Antibody recognition of Haemophilus influenzae competence protein C

An arginine stood out on the target, competence protein C of Haemophilus influenzae, projecting from a β-strand whose backbone was open to hydrogen bonding. Beside this strand lay a partly hydrophobic helix face. The binder was an antibody Fv, varied stepwise from the running best. All structures and binding effects were computed and would need confirming by experiment.

Target sequence: MNKQIQRLAARNGLSQHLRWEMGQKPILHLQLTGHFEKTKTFLTALLANSSQLSVSRLQFIKPEDSPLQTEIIFQLDKETK

Starting Fv: VH: QVQLVQSGAEVKKPGSSVKVSCKASGGSIKSFNISWVRQAPGQGLEWMGWILLIFGVRNYAQKFQGRVIITADESSNTAYMELNSLKSEDTAVYYCAKAPIGTGPHVITLDPIRFDIWGQGTMVTVSS VL: DIVLTQTPLSLPVSLGDQASISCRSSQSLLDIDGNNVLHWYLQKPGQSPKLLIYKASNRASGVPDRFSGSGSGTDFTLKISRVEAEDLGVYFCSQSVSLIRITFGAGTKLELK

Folding the sequences together gives this model.
Amino acid sequence: MNKQIQRLAARNGLSQHLRWEMGQKPILHLQLTGHFEKTKTFLTALLANSSQLSVSRLQFIKPEDSPLQTEIIFQLDKETK
Amino acid sequence: QVQLVQSGAEVKKPGSSVKVSCKASGGSIKSFNISWVRQAPGQGLEWMGWILLIFGVRNYAQKFQGRVIITADESSNTAYMELNSLKSEDTAVYYCAKAPIGTGPHVITLDPIRFDIWGQGTMVTVSS
Amino acid sequence: DIVLTQTPLSLPVSLGDQASISCRSSQSLLDIDGNNVLHWYLQKPGQSPKLLIYKASNRASGVPDRFSGSGSGTDFTLKISRVEAEDLGVYFCSQSVSLIRITFGAGTKLELK
Repeated sequence: MNKQIQRLAARNGLSQHLRWEMGQKPILHLQLTGHFEKTKTFLTALLANSSQLSVSRLQFIKPEDSPLQTEIIFQLDKETK
Repeated sequence: QVQLVQSGAEVKKPGSSVKVSCKASGGSIKSFNISWVRQAPGQGLEWMGWILLIFGVRNYAQKFQGRVIITADESSNTAYMELNSLKSEDTAVYYCAKAPIGTGPHVITLDPIRFDIWGQGTMVTVSS
Repeated sequence: DIVLTQTPLSLPVSLGDQASISCRSSQSLLDIDGNNVLHWYLQKPGQSPKLLIYKASNRASGVPDRFSGSGSGTDFTLKISRVEAEDLGVYFCSQSVSLIRITFGAGTKLELK
């Protein structure tokens, strides 16, 4: 999962920082920095392929003099088949 | 005050597509999170996906991934839902609905999605 | 997906009665910010749904105070203190604890005896 996210971010020219919080449901904190249009492409692809993820937070931060920053918090859903 | 007005009822054959429109008034669609929700006759509600137009981000329910396309046109203040490869079980009333978004200085946050304004619904009937 | 189970499916009442509707979730609806992300809608016959309660207990704009919501985690209740004719219809609970997976309960029909 980390490698897939990192490859998708690199394909879109985005810096990324990811951090896991381990527990009963693992929580992934993802921060992206980069161009607005590339961030949109990344998010659309990521969300389309995230059958095991719940998105608990989606936040966009765009200060006047800075690139777009995007914060996403995921929880891994327990596989239920 | 914000209103969502949808296109009229449609009758379709299996295998075809339908595109339903949802025109907003009393606010700019750019500042909305717009969802599409359907309701088969005599049944409950089923969420299909949303669009957050200000960032051009779309998300679809897994059941509809690959068949649904949600779009919006800022200049006409209109959102659209296109459902492809129609089957008889797609017969339903289709609603567009608005969810609020959180805003602050230089920040937009997707608030937990709740539908505070609904369109009037569009009946789509799929029959041979 | 998170399954929401509503009980009862049909609730016959007389005008002026108190009514209580339950929504039980297959998973906790508590989000990372401490909100219970459970909402209630009313769909009157021939109409679109309308939001009544959001985040378990907050009344939407214009909703009379005879409507109240309570509960946390997996167990939620909508109460109507004195049923009026305009309150008749189908009540749905909905969750959006995940921003990308929104689900609804099957509904509870509030109808006259």

Numbering is sequential along each chain; binder residues are marked heavy or light, and all others are the target's. Initially, CDR-H3 paired with the backbone of Leu58, Phe60 and Lys62, and CDR-L3 with that of Val55. CDR-H2 covered Phe36, Leu43 and Phe60, while CDR-L1 reached the arginine, Arg57.

Light D33E/S98I changed an aspartate salt-bridged to Arg57 and a serine that touched Ser54 and hydrogen-bonded to the Val55 backbone. Predicted binding trailed far behind that of the starting design. No reliable pose emerged, so contacts could not explain the loss.

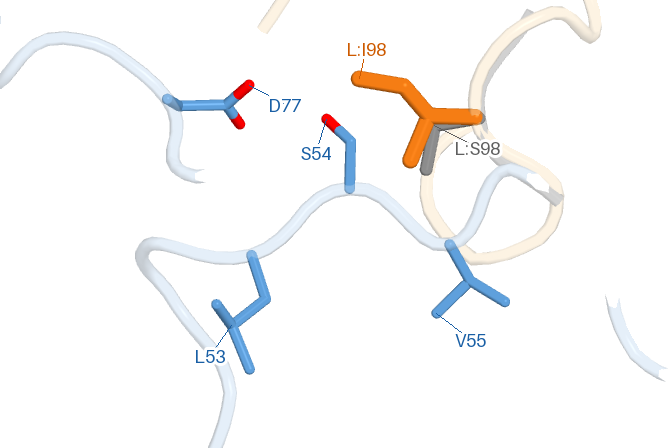
Light S98I overlaid on the earlier pose near Ser54 and Val55, with the old side chain gray, the new orange and the target blue. The close-ups each come from a single predicted structure, whose polar contacts are dashed; a bond that most other predictions lack is treated as absent in the text.

Heavy D111E and light L99I together changed an aspartate without a steady partner and a leucine touching Val55 and Arg57. The modelled interface bound better, and this variant became the running best. The isoleucine kept the packing and backbone bond with Val55, while the glutamate found no lasting contact. Neither change could be credited alone.

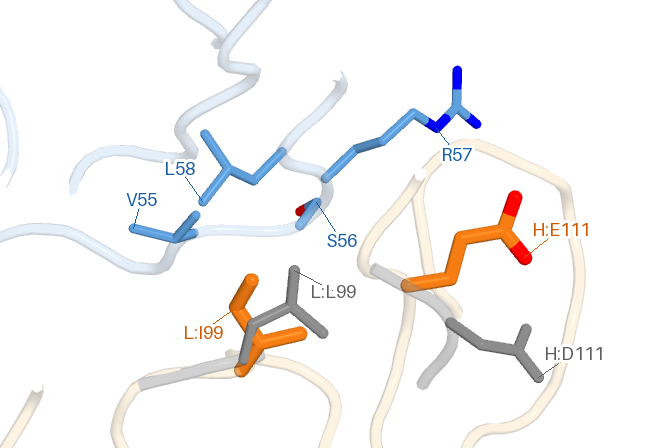
Light L99I and heavy D111E beside Val55 to Leu58.

Heavy F55H replaced a ring resting against Phe36 and Phe60. It appeared to have little effect on predicted binding and was not kept. Histidine touched both residues, suggesting that a more polar ring could serve here.

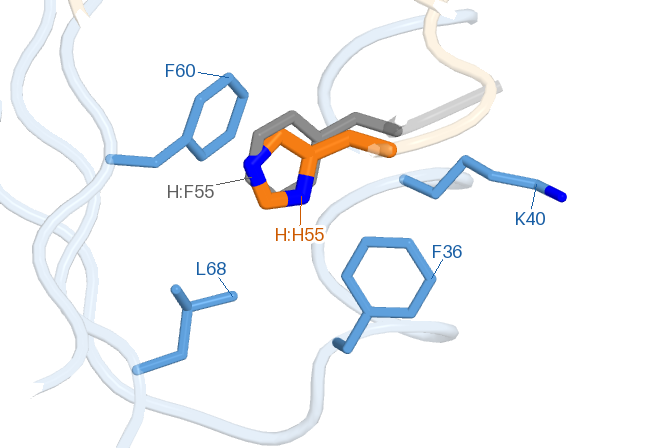
Heavy F55H near Phe36 and Phe60.

Heavy F55Q/V57I changed the same phenylalanine and a valine touching Leu43. The modelled complex appeared about as stable as the running best, which stood. Glutamine still met both target phenylalanines, and isoleucine met Lys40 and Phe60 instead of Leu43. In this pairing, an aromatic ring seemed dispensable.

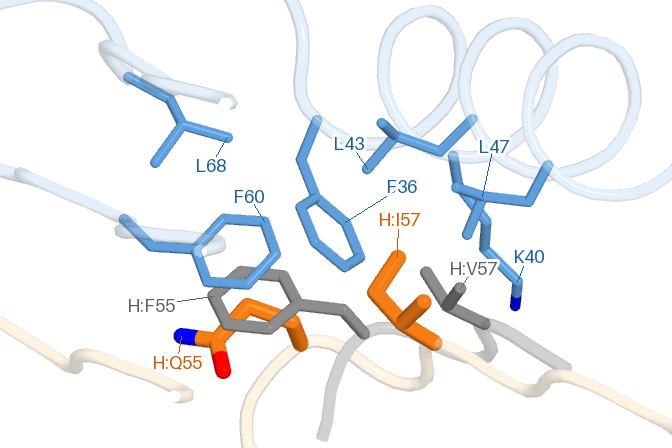
Heavy F55Q/V57I among Phe36, Lys40, Leu43 and Phe60.

Light I99T put a hydroxyl on the residue that packed and paired with Val55. In this binder, it severely impaired predicted binding and was discarded. The backbone bond survived but the packing did not, and heavy Val57 left Leu43. Threonine was probably too small and polar to cover Val55.

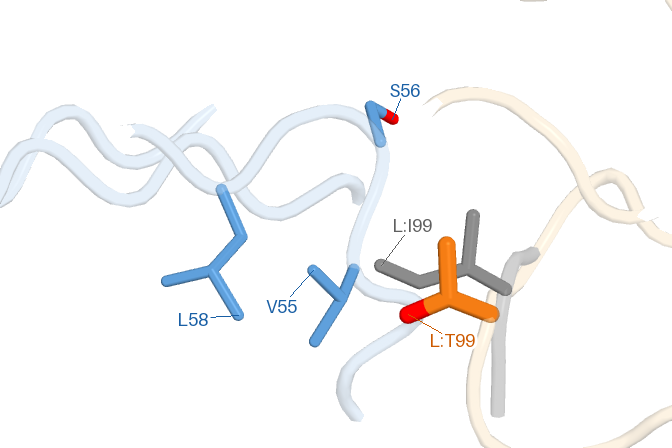
Light I99T beside Val55, Ser56 and Leu58.

Light I32F/I100L changed one isoleucine lying against Ile27, Ser56, Ile73 and Gln75, and another against Val55. With both changes in place, predicted binding stayed roughly level, and neither was kept. Phenylalanine added Arg57 and a backbone hydrogen bond to Gln75, and leucine added Leu47. Heavy Val57 lost Leu43, perhaps offsetting these gains.

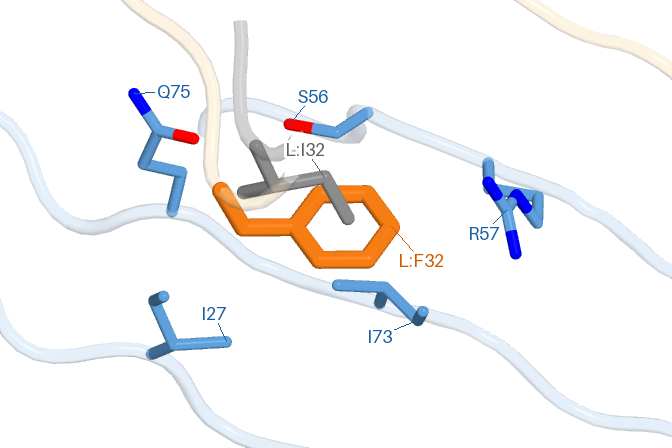
Light I32F among Ile27, Arg57, Ile73 and Gln75.

Light I32F/I100V revisited those two isoleucines, now shortening the one on Val55. Computed binding resembled that of the running best, which was retained. Phenylalanine made the same contacts as before and valine still reached Val55, so both positions seemed tolerant of different hydrophobic shapes.

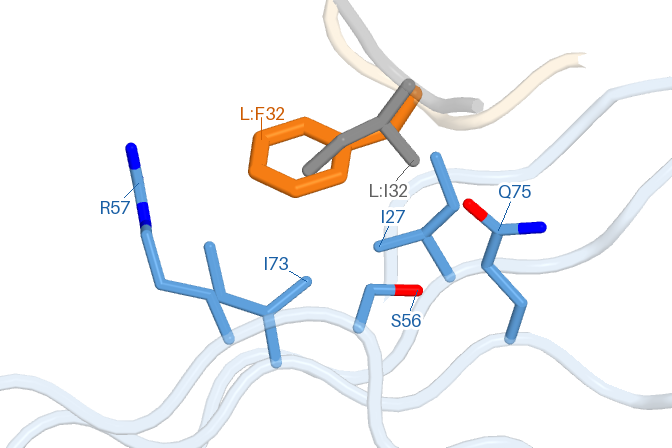
Light I32F, from the I32F/I100V variant, near Ile27, Ser56 and Ile73.

Light R101V removed an arginine that hydrogen-bonded to Ser54 and the backbones of Ser50, Ser51 and Leu53, and formed a salt bridge with Asp77. The interface was predicted to bind far worse, and the change was dropped. Valine made no stable contact and the binder shifted, probably because a short hydrocarbon could replace neither the reach nor the hydrogen bonds of arginine.

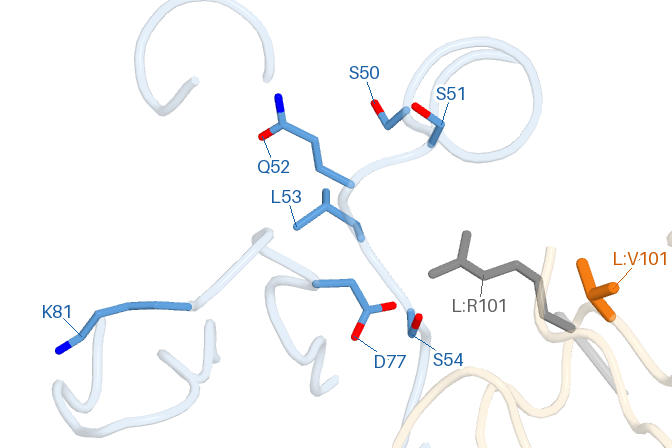
Light R101V beside Ser50 to Ser54 and Asp77.

Light S98T added a methyl group to the serine at Ser54 and Val55. It appeared to impair modelled binding greatly and was rejected. Threonine still touched Ser54 but bonded to Val55 through its own backbone, and light Arg101 lost its bonds to Ser51 and Leu53. Even this little extra bulk may have disturbed the loop's seating.

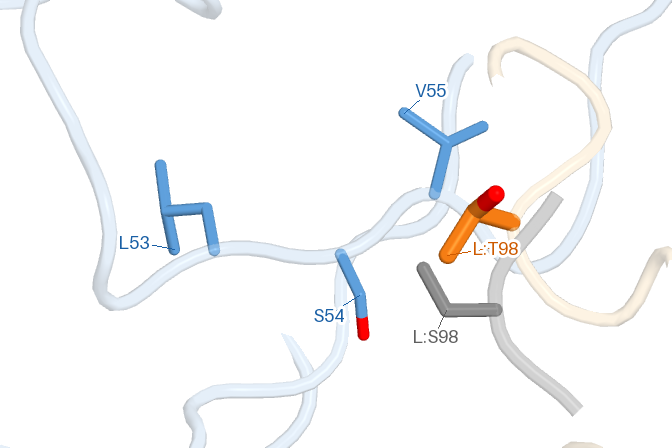
Light S98T against Leu53, Ser54 and Val55.

Heavy V57L lengthened the side chain touching Leu43. The computed complex appeared more stable, making this the running best. Leu43 remained the only partner, so no new contact explained the gain; leucine may simply have fitted the helix more snugly.

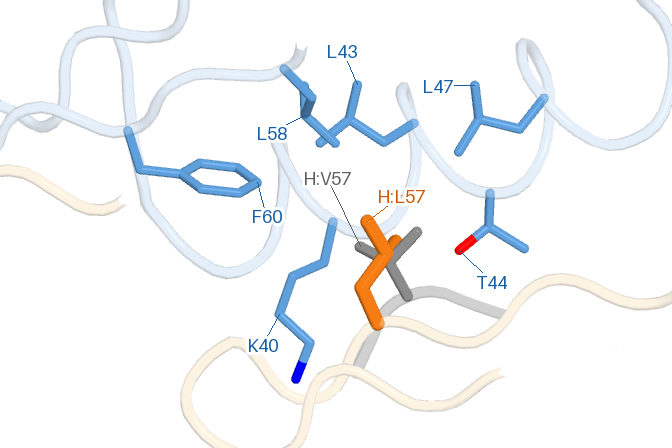
Heavy V57L facing Lys40, Leu43 and Leu47.

Heavy V107Y enlarged a residue lying across Gln59 and Ile61. When introduced, it had no clear effect on predicted binding and was set aside. Tyrosine kept only Ile61, suggesting that a ring had little to add there.

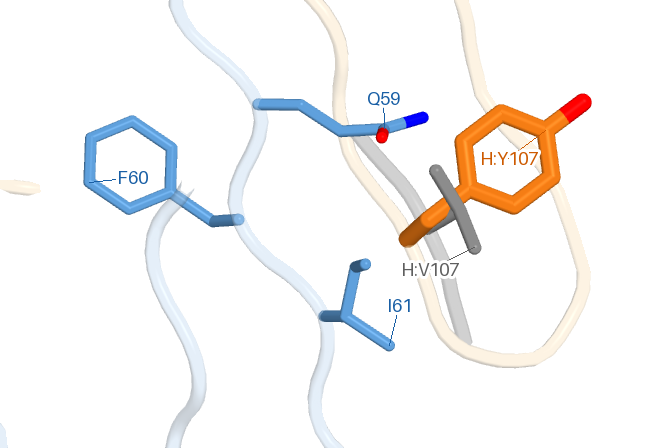
Heavy V107Y beside Gln59, Phe60 and Ile61.

Heavy I108D and light S98G together changed an isoleucine that packed and paired with Phe60 and the serine bonded to Val55. Predicted binding fell steeply, and both were discarded. Aspartate kept only the backbone bond, glycine scarcely reached the target, and contacts with Phe36 and Lys62 were lost elsewhere. A charge beside Phe60, the missing hydroxyl, or both could have been responsible.

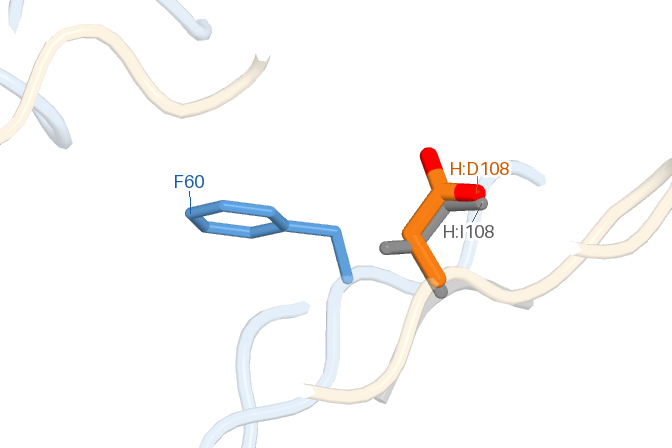
Heavy I108D next to Phe60.

Heavy P112A replaced a proline that only grazed Ser56. Predicted binding surpassed that of the running best, and the change was carried forward. Alanine was just as peripheral, but neighbouring heavy Glu111 now packed against Arg57 and formed a salt bridge with it. Light Ser28 gained a bond to Lys25, while light Arg101 lost its bridge to Asp77. Removing the proline's constraint plausibly let CDR-H3 turn its glutamate toward the target.

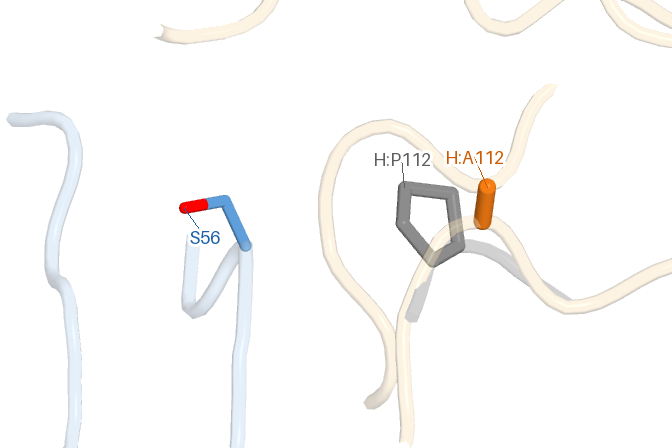
Heavy P112A near Ser56.

Heavy N59R changed an asparagine at the fringe of Leu47 and Ala48. The modelled interface bound worse, so asparagine stayed. Arginine merely brushed these residues, Ser50 and Ser51, while heavy Ile108 lost its Phe60 packing and CDR-L1 lost bonds to Lys25 and Gln75. The added charge apparently found no partner to repay the disturbance.

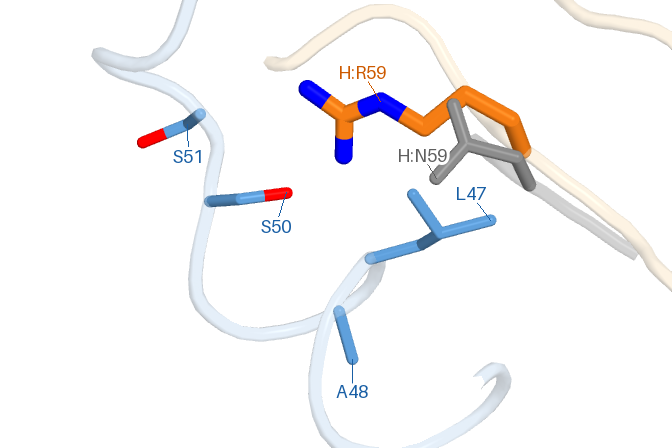
Heavy N59R near Leu47, Ala48, Ser50 and Ser51.

Light D31L/S98L replaced an aspartate in marginal contact with Gln75 and the serine at Ser54 and Val55. The pair appeared to weaken predicted binding sharply and was not kept. The binder moved, with light Leu98 against Leu47 and light Leu31 skimming Val55 and Ser56. Losing the serine's hydrogen bond likely contributed, although its effect was not isolated.

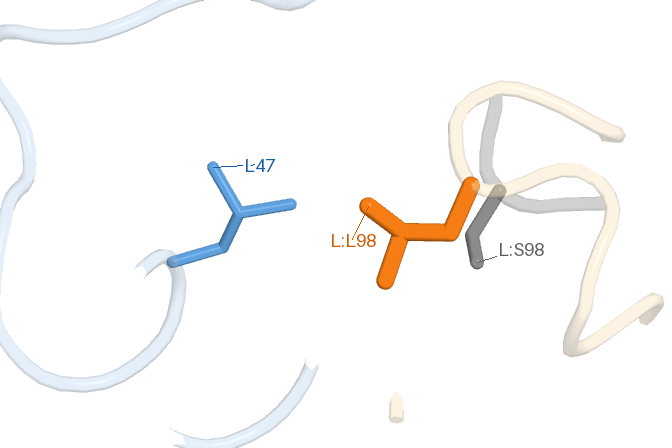
Light S98L near Leu47, with the old binder overlaid on the new pose.

Heavy L57W put a bulky indole in place of the leucine on Leu43. The predicted complex appeared less stable than the running best. Tryptophan touched Lys40, Leu43, Leu47 and Leu58 and hydrogen-bonded to Thr44, yet heavy Ile108 no longer packed against Phe60. Its bulk may have gained helix contacts at the expense of the fit along the strand.

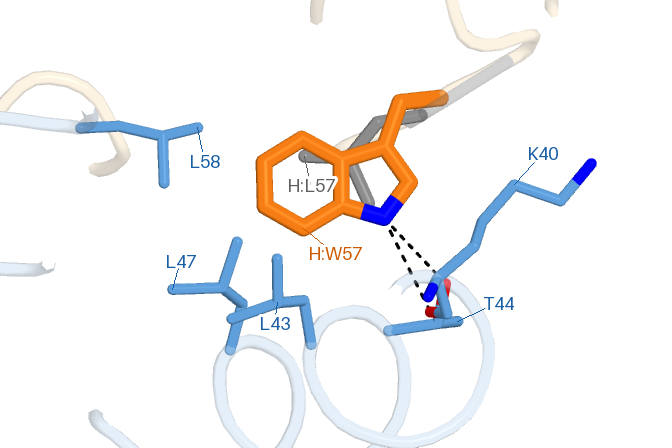
Heavy L57W among Lys40, Leu43, Thr44, Leu47 and Leu58.

The best design overall carried heavy V57L/D111E/P112A and light L99I. It was predicted to bind far better than the start, through a confidently modelled interface.

Final Fv: VH: QVQLVQSGAEVKKPGSSVKVSCKASGGSIKSFNISWVRQAPGQGLEWMGWILLIFGLRNYAQKFQGRVIITADESSNTAYMELNSLKSEDTAVYYCAKAPIGTGPHVITLEAIRFDIWGQGTMVTVSS VL: DIVLTQTPLSLPVSLGDQASISCRSSQSLLDIDGNNVLHWYLQKPGQSPKLLIYKASNRASGVPDRFSGSGSGTDFTLKISRVEAEDLGVYFCSQSVSIIRITFGAGTKLELK

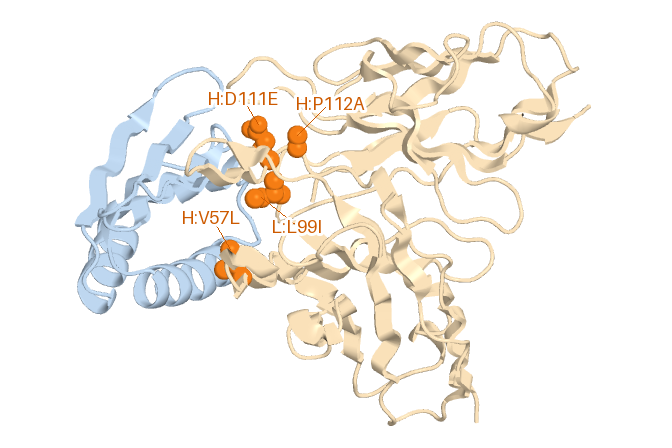
The final complex, with the target pale blue, the binder pale orange and the changed side chains as orange spheres.

The predictions favored a binder that paired with the target's backbone through heavy His106, Ile108 and Leu110 and light Ile99, with hydrophobic side chains covering Phe60 and Val55. They favored serine at light 98, where every variant fared far worse, and arginine at light 101 to bond with the loop around Ser51. Leucine suited heavy 57 against Leu43, and acidic residues at light 33 and heavy 111 met Arg57, the latter once alanine had replaced the adjacent proline. Heavy 55 and 107 and light 32 and 100 tolerated the alternatives tried. The predictions argued against threonine at light 99, tryptophan at heavy 57, arginine at heavy 59 and, less certainly, aspartate at heavy 108.